Minibinder design against toxin CcdB from Burkholderiales

Target sequence: MARFDLYLNPNEDSRNSTPYVVDVQSDHVGSLPTRVVIPLRRSNLLGYTGAPSDLLPSFVIDGEDCFLDTPAMAAVPAGVLGKRIGSLGEFRGLIADARDRLFGGY

Starting binder sequence: MRELSEEEKEKVREKVKKLIDESAEIFELFKKGKFKSNDEFIEELRKVALRKEKVQEEYPKYFAIYYYELLLGQ

The two are predicted to dock like this:
Amino acid sequence: MARFDLYLNPNEDSRNSTPYVVDVQSDHVGSLPTRVVIPLRRSNLLGYTGAPSDLLPSFVIDGEDCFLDTPAMAAVPAGVLGKRIGSLGEFRGLIADARDRLFGGY
Amino acid sequence: MRELSEEEKEKVREKVKKLIDESAEIFELFKKGKFKSNDEFIEELRKVALRKEKVQEEYPKYFAIYYYELLLGQ
């Protein structure tokens, strides 16, 4: 598994609201018991207002409008991540900026 | 790394659940237009995220188990 690999949410109970997760763990970290992921949630959870795109950037994945739920970033057990279904590697700058917005103080 | 007692595990699970519930409430308030600005919304999410980091650092194994169970199971 590599940084910015995209996975179907392994938990069937939440796939309707949270269809995907993206791996943001550093590639230089070897076999760890956990991986740091950020959930991708369906944009309808934001209502009509839309969210601050600097913290919660939007993506269209397999025809679904999703947003990166950056504050929900956390480690999960590595063994729960299934097969890679794609990558958000081309958006690594956008994802890094979102993490900086949360913890960078601006 | 010592194994937690069942009581200690339940306390960690309750901490993780509380963090998830607080974040969900903040999103509901945002959806209802209850924040004056995006900066106010982001600051409330940041406060929860910082507390989440502290719990994760203190209980990394059980935080990961319960976070997977509780967040991704919602």
């Amino acid at each position: 598994m590599a940084r910015f690999d995209l996975y179907l949410n392994p938990n069937e109970d939440s796939r309707n609201s949270t269809p995907y997760v993206v791996d943001v763990q550093s590639d230089h970290v070897g076999s760890l018991p956990t991986r740091v992921v950020i959930p991708l949630r369906r944009s309808n959870l934001l209502g009509y207002t839309g969210a601050p795109s600097d913290l919660l950037p939007s993506f269209v994945i397999d025809g679904e409008d999703c947003f990166l739920d950056t504050p929900a970033m956390a480690a999960v057990p590595a063994g729960v991540l299934g097969k890679r279904i794609g990558s958000l590697g081309e958006f690594r700058g956008l994802i890094a900026d979102a993490r900086d917005r949360l913890f960078g103080g601006y | 790394m010592r194994e937690l007692s069942e009581e200690e595990k339940e306390k960690v699970r309750e901490k993780v659940k509380k963090l998830i519930d607080e974040s969900a409430e903040i999103f509901e308030l945002f959806k209802k237009g209850k924040f004056k600005s995006n900066d106010e919304f982001i600051e409330e999410l940041r406060k929860v995220a910082l507390r989440k980091e502290k719990v994760q650092e203190e209980y990394p194994k059980y935080f990961a188990i319960y976070y997977y169970e509780l967040l991704l199971g919602q």

All structures and binding effects described here were predicted by computer, and none was measured.

1. The first mutant was E7→K + E43→K, and its predicted effect was positive. Neither binder position, in helices 1 and 2 respectively, held a steady target contact before or after. Elsewhere, binder K52 gained a hydrogen bond to the backbone of target P71 and binder F63 met target A74, while binder F41 left target L56. The shift toward positive charge may have helped indirectly, but the contacts offered no clear explanation, and neither edit could be credited alone. The pair became the working design.

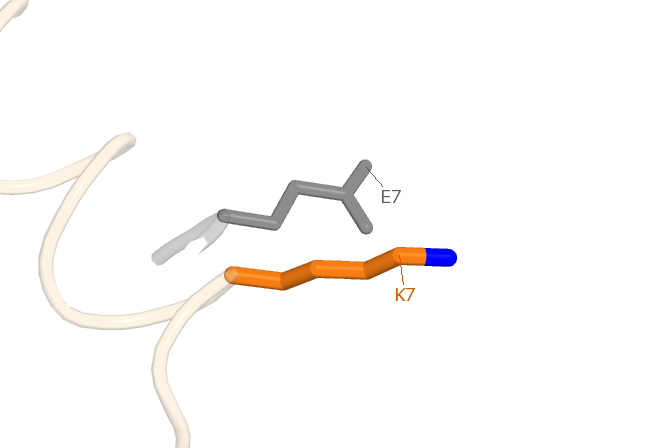
E7→K, with no target residue near enough to draw; close-ups show the old side chain in gray, the new one in orange and target residues in blue. Here and below, any dashes link polar atoms that lie close in one sampled model; some don't hold up in repeat predictions, and the text doesn't count them.

2. A49→D reduced predicted binding sharply. In helix 2 of the working design, the alanine rested against target L102 and F103, whereas the mutant could not be placed on the target with confidence. A carboxylate pressed against these nonpolar side chains would give up water without gaining a partner, which probably accounted for the loss. A49 was retained.

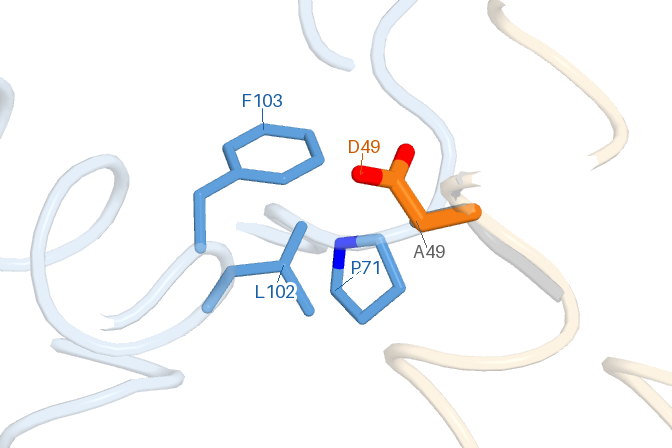
A49→D laid onto the earlier design's pose, with target P71, L102 and F103.

3. For R46→I + F63→L, the predicted effect was strongly negative. Binder R46, in helix 2, had hydrogen-bonded to the backbone of target R101 and L102 and lain against L102 and F103, despite the nearby like charge of R101. Binder F63, in helix 3, had touched target A74. No reliable complex emerged for the mutant. Isoleucine cannot make the arginine's hydrogen bonds, which was a plausible cause, but the two edits were not separated. Both were discarded.

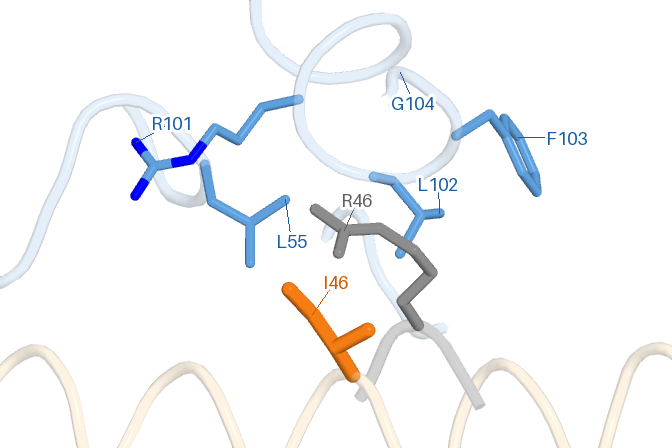
R46→I beside target L55, R101, L102, F103 and G104.

4. Predicted binding was reduced by K52→S. From helix 2, the lysine had donated hydrogen bonds to the backbone of target P71 and M73, while the serine made no lasting contact. Binder Q56 and Y67 picked up packing against target A74 and V76 respectively, and binder F63 lost A74. Serine was presumably too short to reach the backbone carbonyls, so K52 stayed.

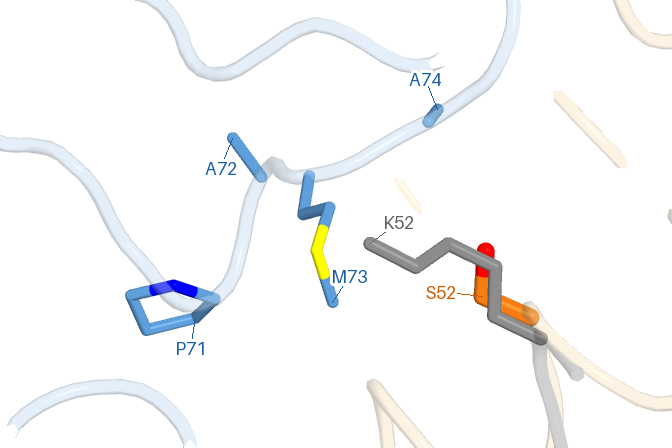
K52→S with target P71, A72, M73 and A74.

5. A64→I had a negative predicted effect. The alanine in helix 3 had fitted against target V76 and P77, but the isoleucine met target T34 and A75 instead. Binder Q56 and Y67 lost their hydrogen bonds to the target backbone and binder F63 left target A74, although binder F41 regained target L56. The branched side chain seemed to disturb the close fit of the helix against this target strand. The working design kept its alanine.

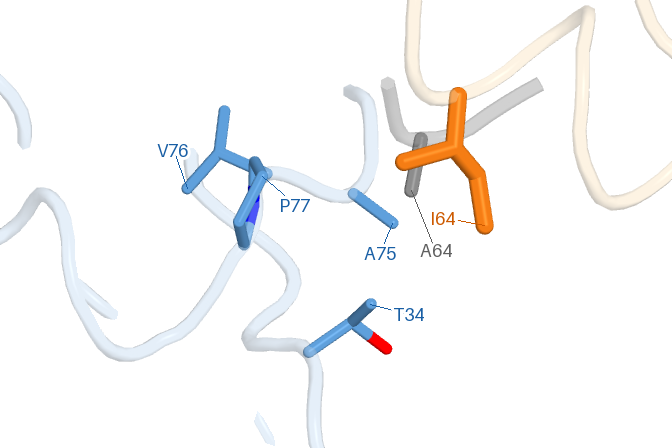
A64→I among target T34, A75, V76 and P77.

6. With K31→G, predicted binding was essentially unchanged. The lysine in helix 1 had leaned on target Y48, which the glycine only grazed. Removing the whole side chain at no clear cost suggested that this contact contributed little. The edit was not adopted.

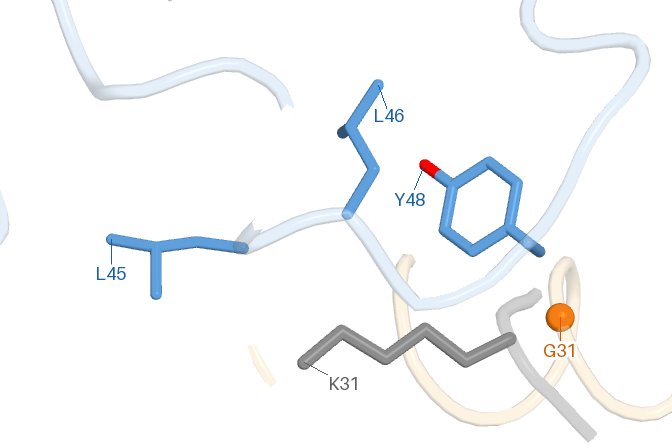
K31→G near target L45, L46 and Y48.

7. The predicted effect of Q74→N was neutral. At the end of the binder's C-terminal loop, the glutamine had brushed target D13, and the shorter asparagine brushed target N11. Neither amide formed a substantial interaction, consistent with a position on the fringe of the interface. Q74 remained.

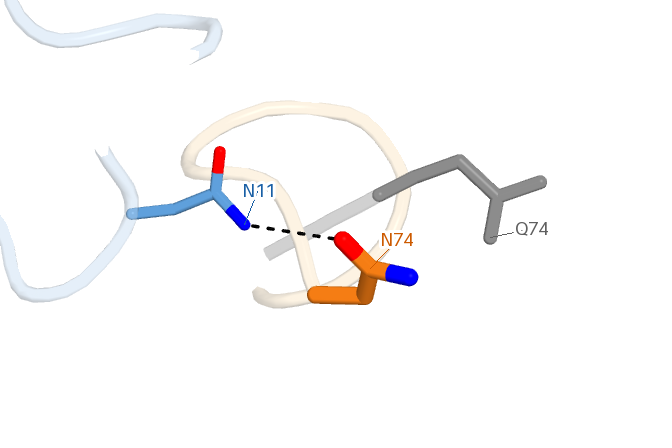
Q74→N next to target N11.

8. I42→Y reduced predicted binding. The isoleucine in helix 2 had nestled against target P52, L55 and R101. Tyrosine kept these partners, reached target D54, and added hydrogen bonds to D54 and the backbone of L55. Around it, however, the packing changed: binder F27, F30 and A49 lost target L56, A51 and F103 respectively, while gains included binder F27 on target D69 and binder A49 on target P71. Accommodating the ring may have cost more than the new bonds returned, and I42 was kept.

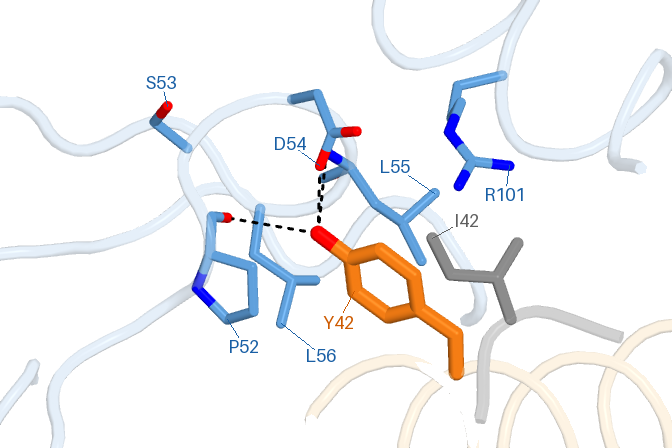
I42→Y with target P52, S53, D54, L55, L56 and R101.

9. I42→W lowered predicted binding by a wide margin. The isoleucine's fit against target P52, L55 and R101 gave way to a complex too uncertain to interpret. Taken with the tyrosine result, this suggested that the site had room for a compact aliphatic group but was crowded by aromatic rings. The working design did not change.

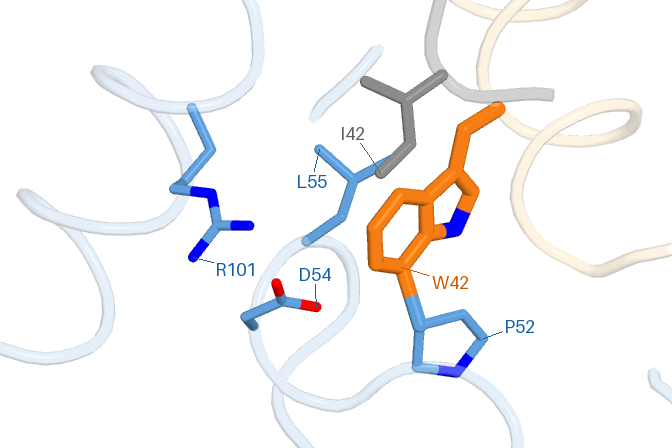
I42→W with target P52, D54, L55 and R101.

10. Y68→R left predicted binding about where it was. In helix 3, the tyrosine had covered target P10, V76 and V80. The arginine lay along target V76, P77 and V80, and binder L72 took over the contact with P10. Arginine's long hydrocarbon stem could apparently stand in for the ring on this nonpolar patch, but with no clear benefit the edit was set aside.

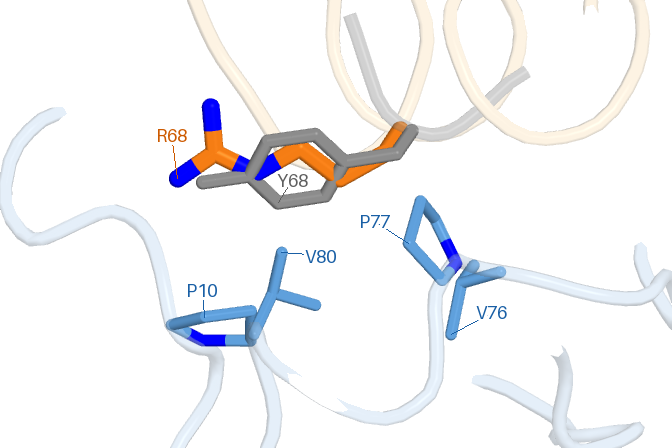
Y68→R against target P10, V76, P77 and V80.

11. For L50→A, the predicted effect was negative. The leucine in helix 2 had packed against target F103, and the alanine had no stable target contact. Binder A49 also lost F103, and binder K52 lost its hydrogen bond to the backbone of target P71. New contacts from binder F27, K31 and F41 evidently did not compensate. A methyl group was probably too small to maintain the packing around F103, so L50 stayed.

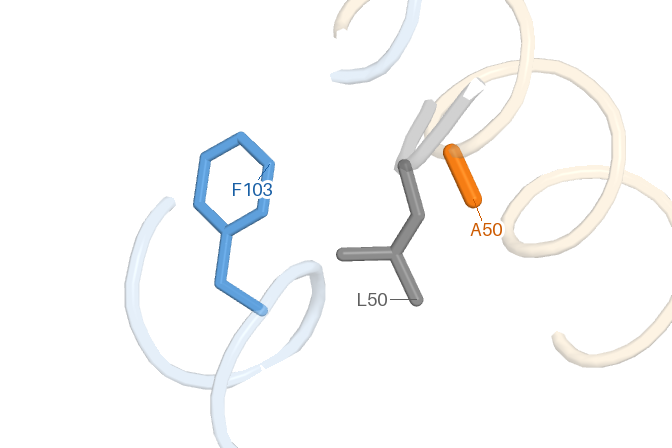
L50→A opposite target F103.

12. L71→D improved predicted binding. In the binder's C-terminal loop, the leucine had made only glancing contact with target P39, R41 and A72, whereas the aspartate formed a salt bridge with R41. The gain could have come from that charge pairing, from removing a poorly buried hydrophobic group, or from both. This mutant became the working design.

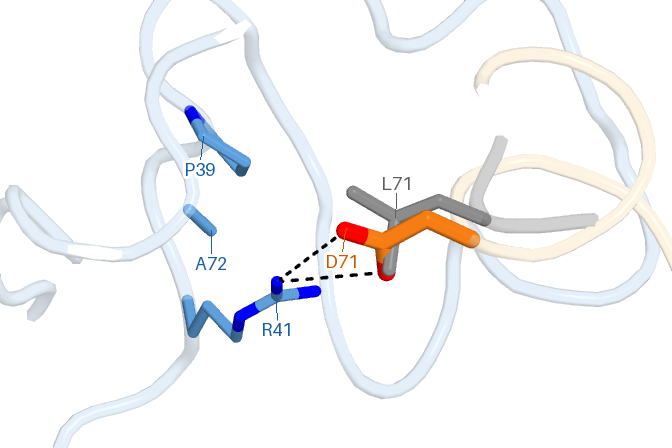
L71→D with target P39, R41 and A72.

13. D71→G improved predicted binding further. The salt bridge to target R41 disappeared, and the glycine's backbone hydrogen-bonded to target S14, a bond previously made by binder L72. That leucine moved from target P39 to N9. Binder Y68 gave up target V76 and gained a backbone hydrogen bond to target N11, and binder K31 picked up target L46. The salt bridge was therefore dispensable. Aspartate and glycine both adopt turn conformations more readily than leucine, so a better-seated loop may explain both gains. G71 was carried into the working design.

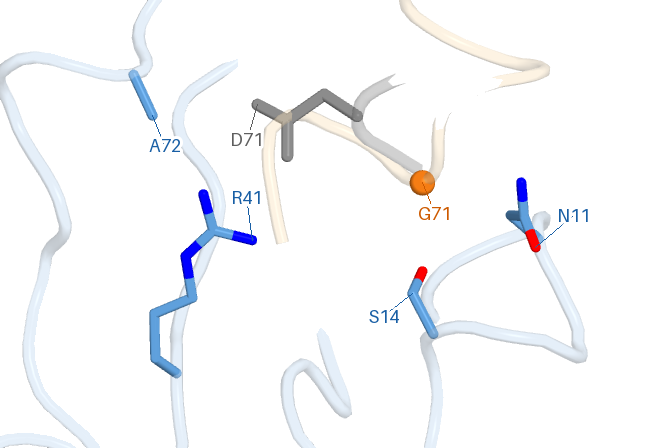
D71→G with target N11, S14, R41 and A72.

14. Y67→I made no appreciable difference to predicted binding. The tyrosine in helix 3 had packed against target A74 and hydrogen-bonded to the backbone of target A72. Isoleucine preserved only the packing, which suggested that nonpolar contact was sufficient here. The working design retained Y67.

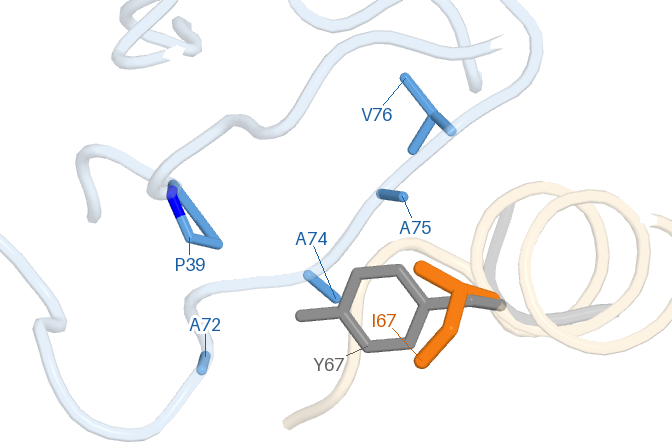
Y67→I with target P39, A72, A74, A75 and V76.

15. Q56→R had a negative predicted effect. The glutamine in helix 2 had hydrogen-bonded to the backbone of target A75, while the arginine merely skimmed target V36 and A75. Binder F63, A64 and Y67 gained packing along the same target strand, but binder K31, E53 and L72 lost target L46, F103 and N9 respectively. Glutamine's shorter, neutral side chain seemed better matched to the exposed backbone, and it was kept.

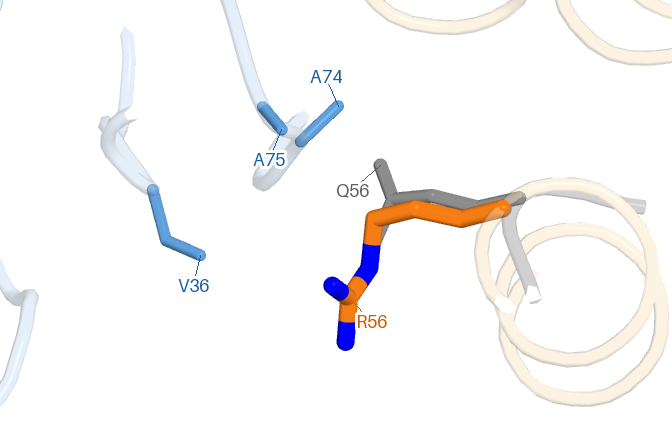
Q56→R near target V36, A74 and A75.

16. Predicted binding was effectively unchanged by L50→V. Where the leucine in helix 2 had pressed against target F103, the valine touched it only lightly. Unlike the earlier alanine, valine left the surrounding contacts in place, so a modest amount of nonpolar bulk may have been enough. The edit was not taken forward.

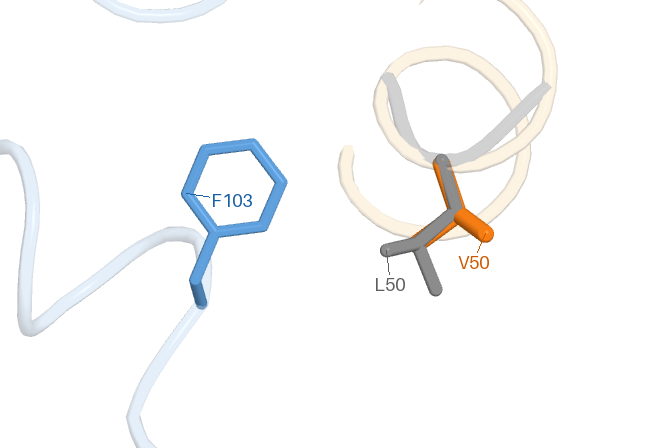
L50→V opposite target F103.

17. I42→Y + Y67→F greatly reduced predicted binding. At binder position 42, in helix 2, the tyrosine kept target P52 and L55 but lost R101, and it lacked the hydrogen bonds seen in mutant 8. In helix 3, the phenylalanine kept target A74 and added V76 but could not bond to the backbone of A72. Helix 1 also rearranged its contacts: binder F27 traded target P71 for F67, binder F30 traded target P52 for L46, and binder K31 lost its hydrogen bond to the backbone of target L45. Earlier results made I42→Y the likelier cause, but Y67→F was never tested alone, and the size of the drop could not be assigned to either. Neither edit was kept.

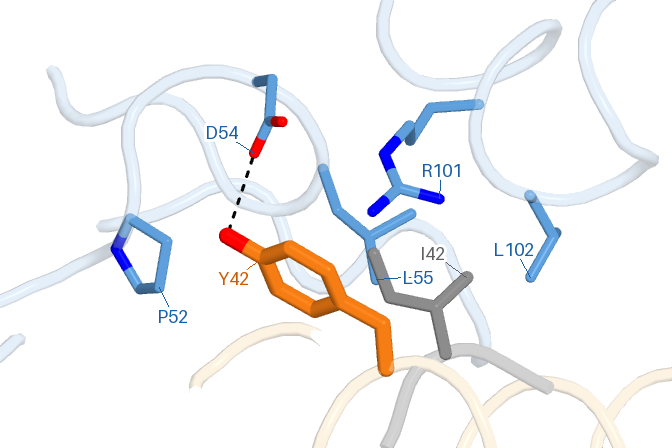
I42→Y with target P52, D54, L55, R101 and L102.

The best design overall was mutant 13, which differed from the start by E7→K + E43→K + L71→G. Its predicted binding was greatly improved over the starting design, and its interface was modelled with confidence.

Final binder sequence: MRELSEKEKEKVREKVKKLIDESAEIFELFKKGKFKSNDEFIKELRKVALRKEKVQEEYPKYFAIYYYELGLGQ

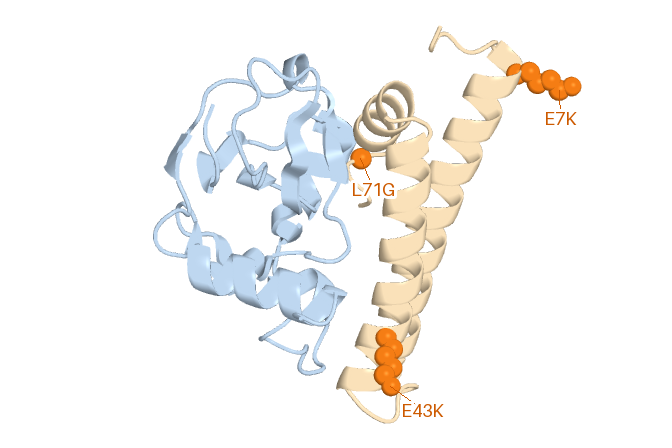
The whole final complex, with the target in pale blue, the binder in pale orange and the side chains that differ from the start as orange spheres.

For this target, the predictions favored a closely fitted nonpolar face on binder helix 2. That meant a compact aliphatic residue at position 42 against target P52, L55 and R101, alanine at 49 against target L102 and F103, and leucine or valine at 50 beside F103. Around this face they favored polar side chains that could reach the target backbone: binder K52 to target P71 and M73, binder Q56 to target A75, and probably binder R46 to target R101 and L102, though R46 was changed only in a pair. Binder F27 and F30 supplied further packing and binder D39 formed a salt bridge with target R101, but these positions were not tested.

In helix 3, the predictions favored alanine at 64 against target V76 and P77, while 67 accepted isoleucine and 68 accepted arginine. In the binder's loop, glycine at 71 fared best, with backbone hydrogen bonds to target N11, S14 and R41 forming in that stretch. The lysines at binder positions 7 and 43 were favored as a pair, and the edits at 31 and 74 mattered little. The predictions argued against aromatic rings at binder position 42, a negative charge at 49, added bulk at 64, arginine at 56, and cutting 50 back to alanine or 52 to serine.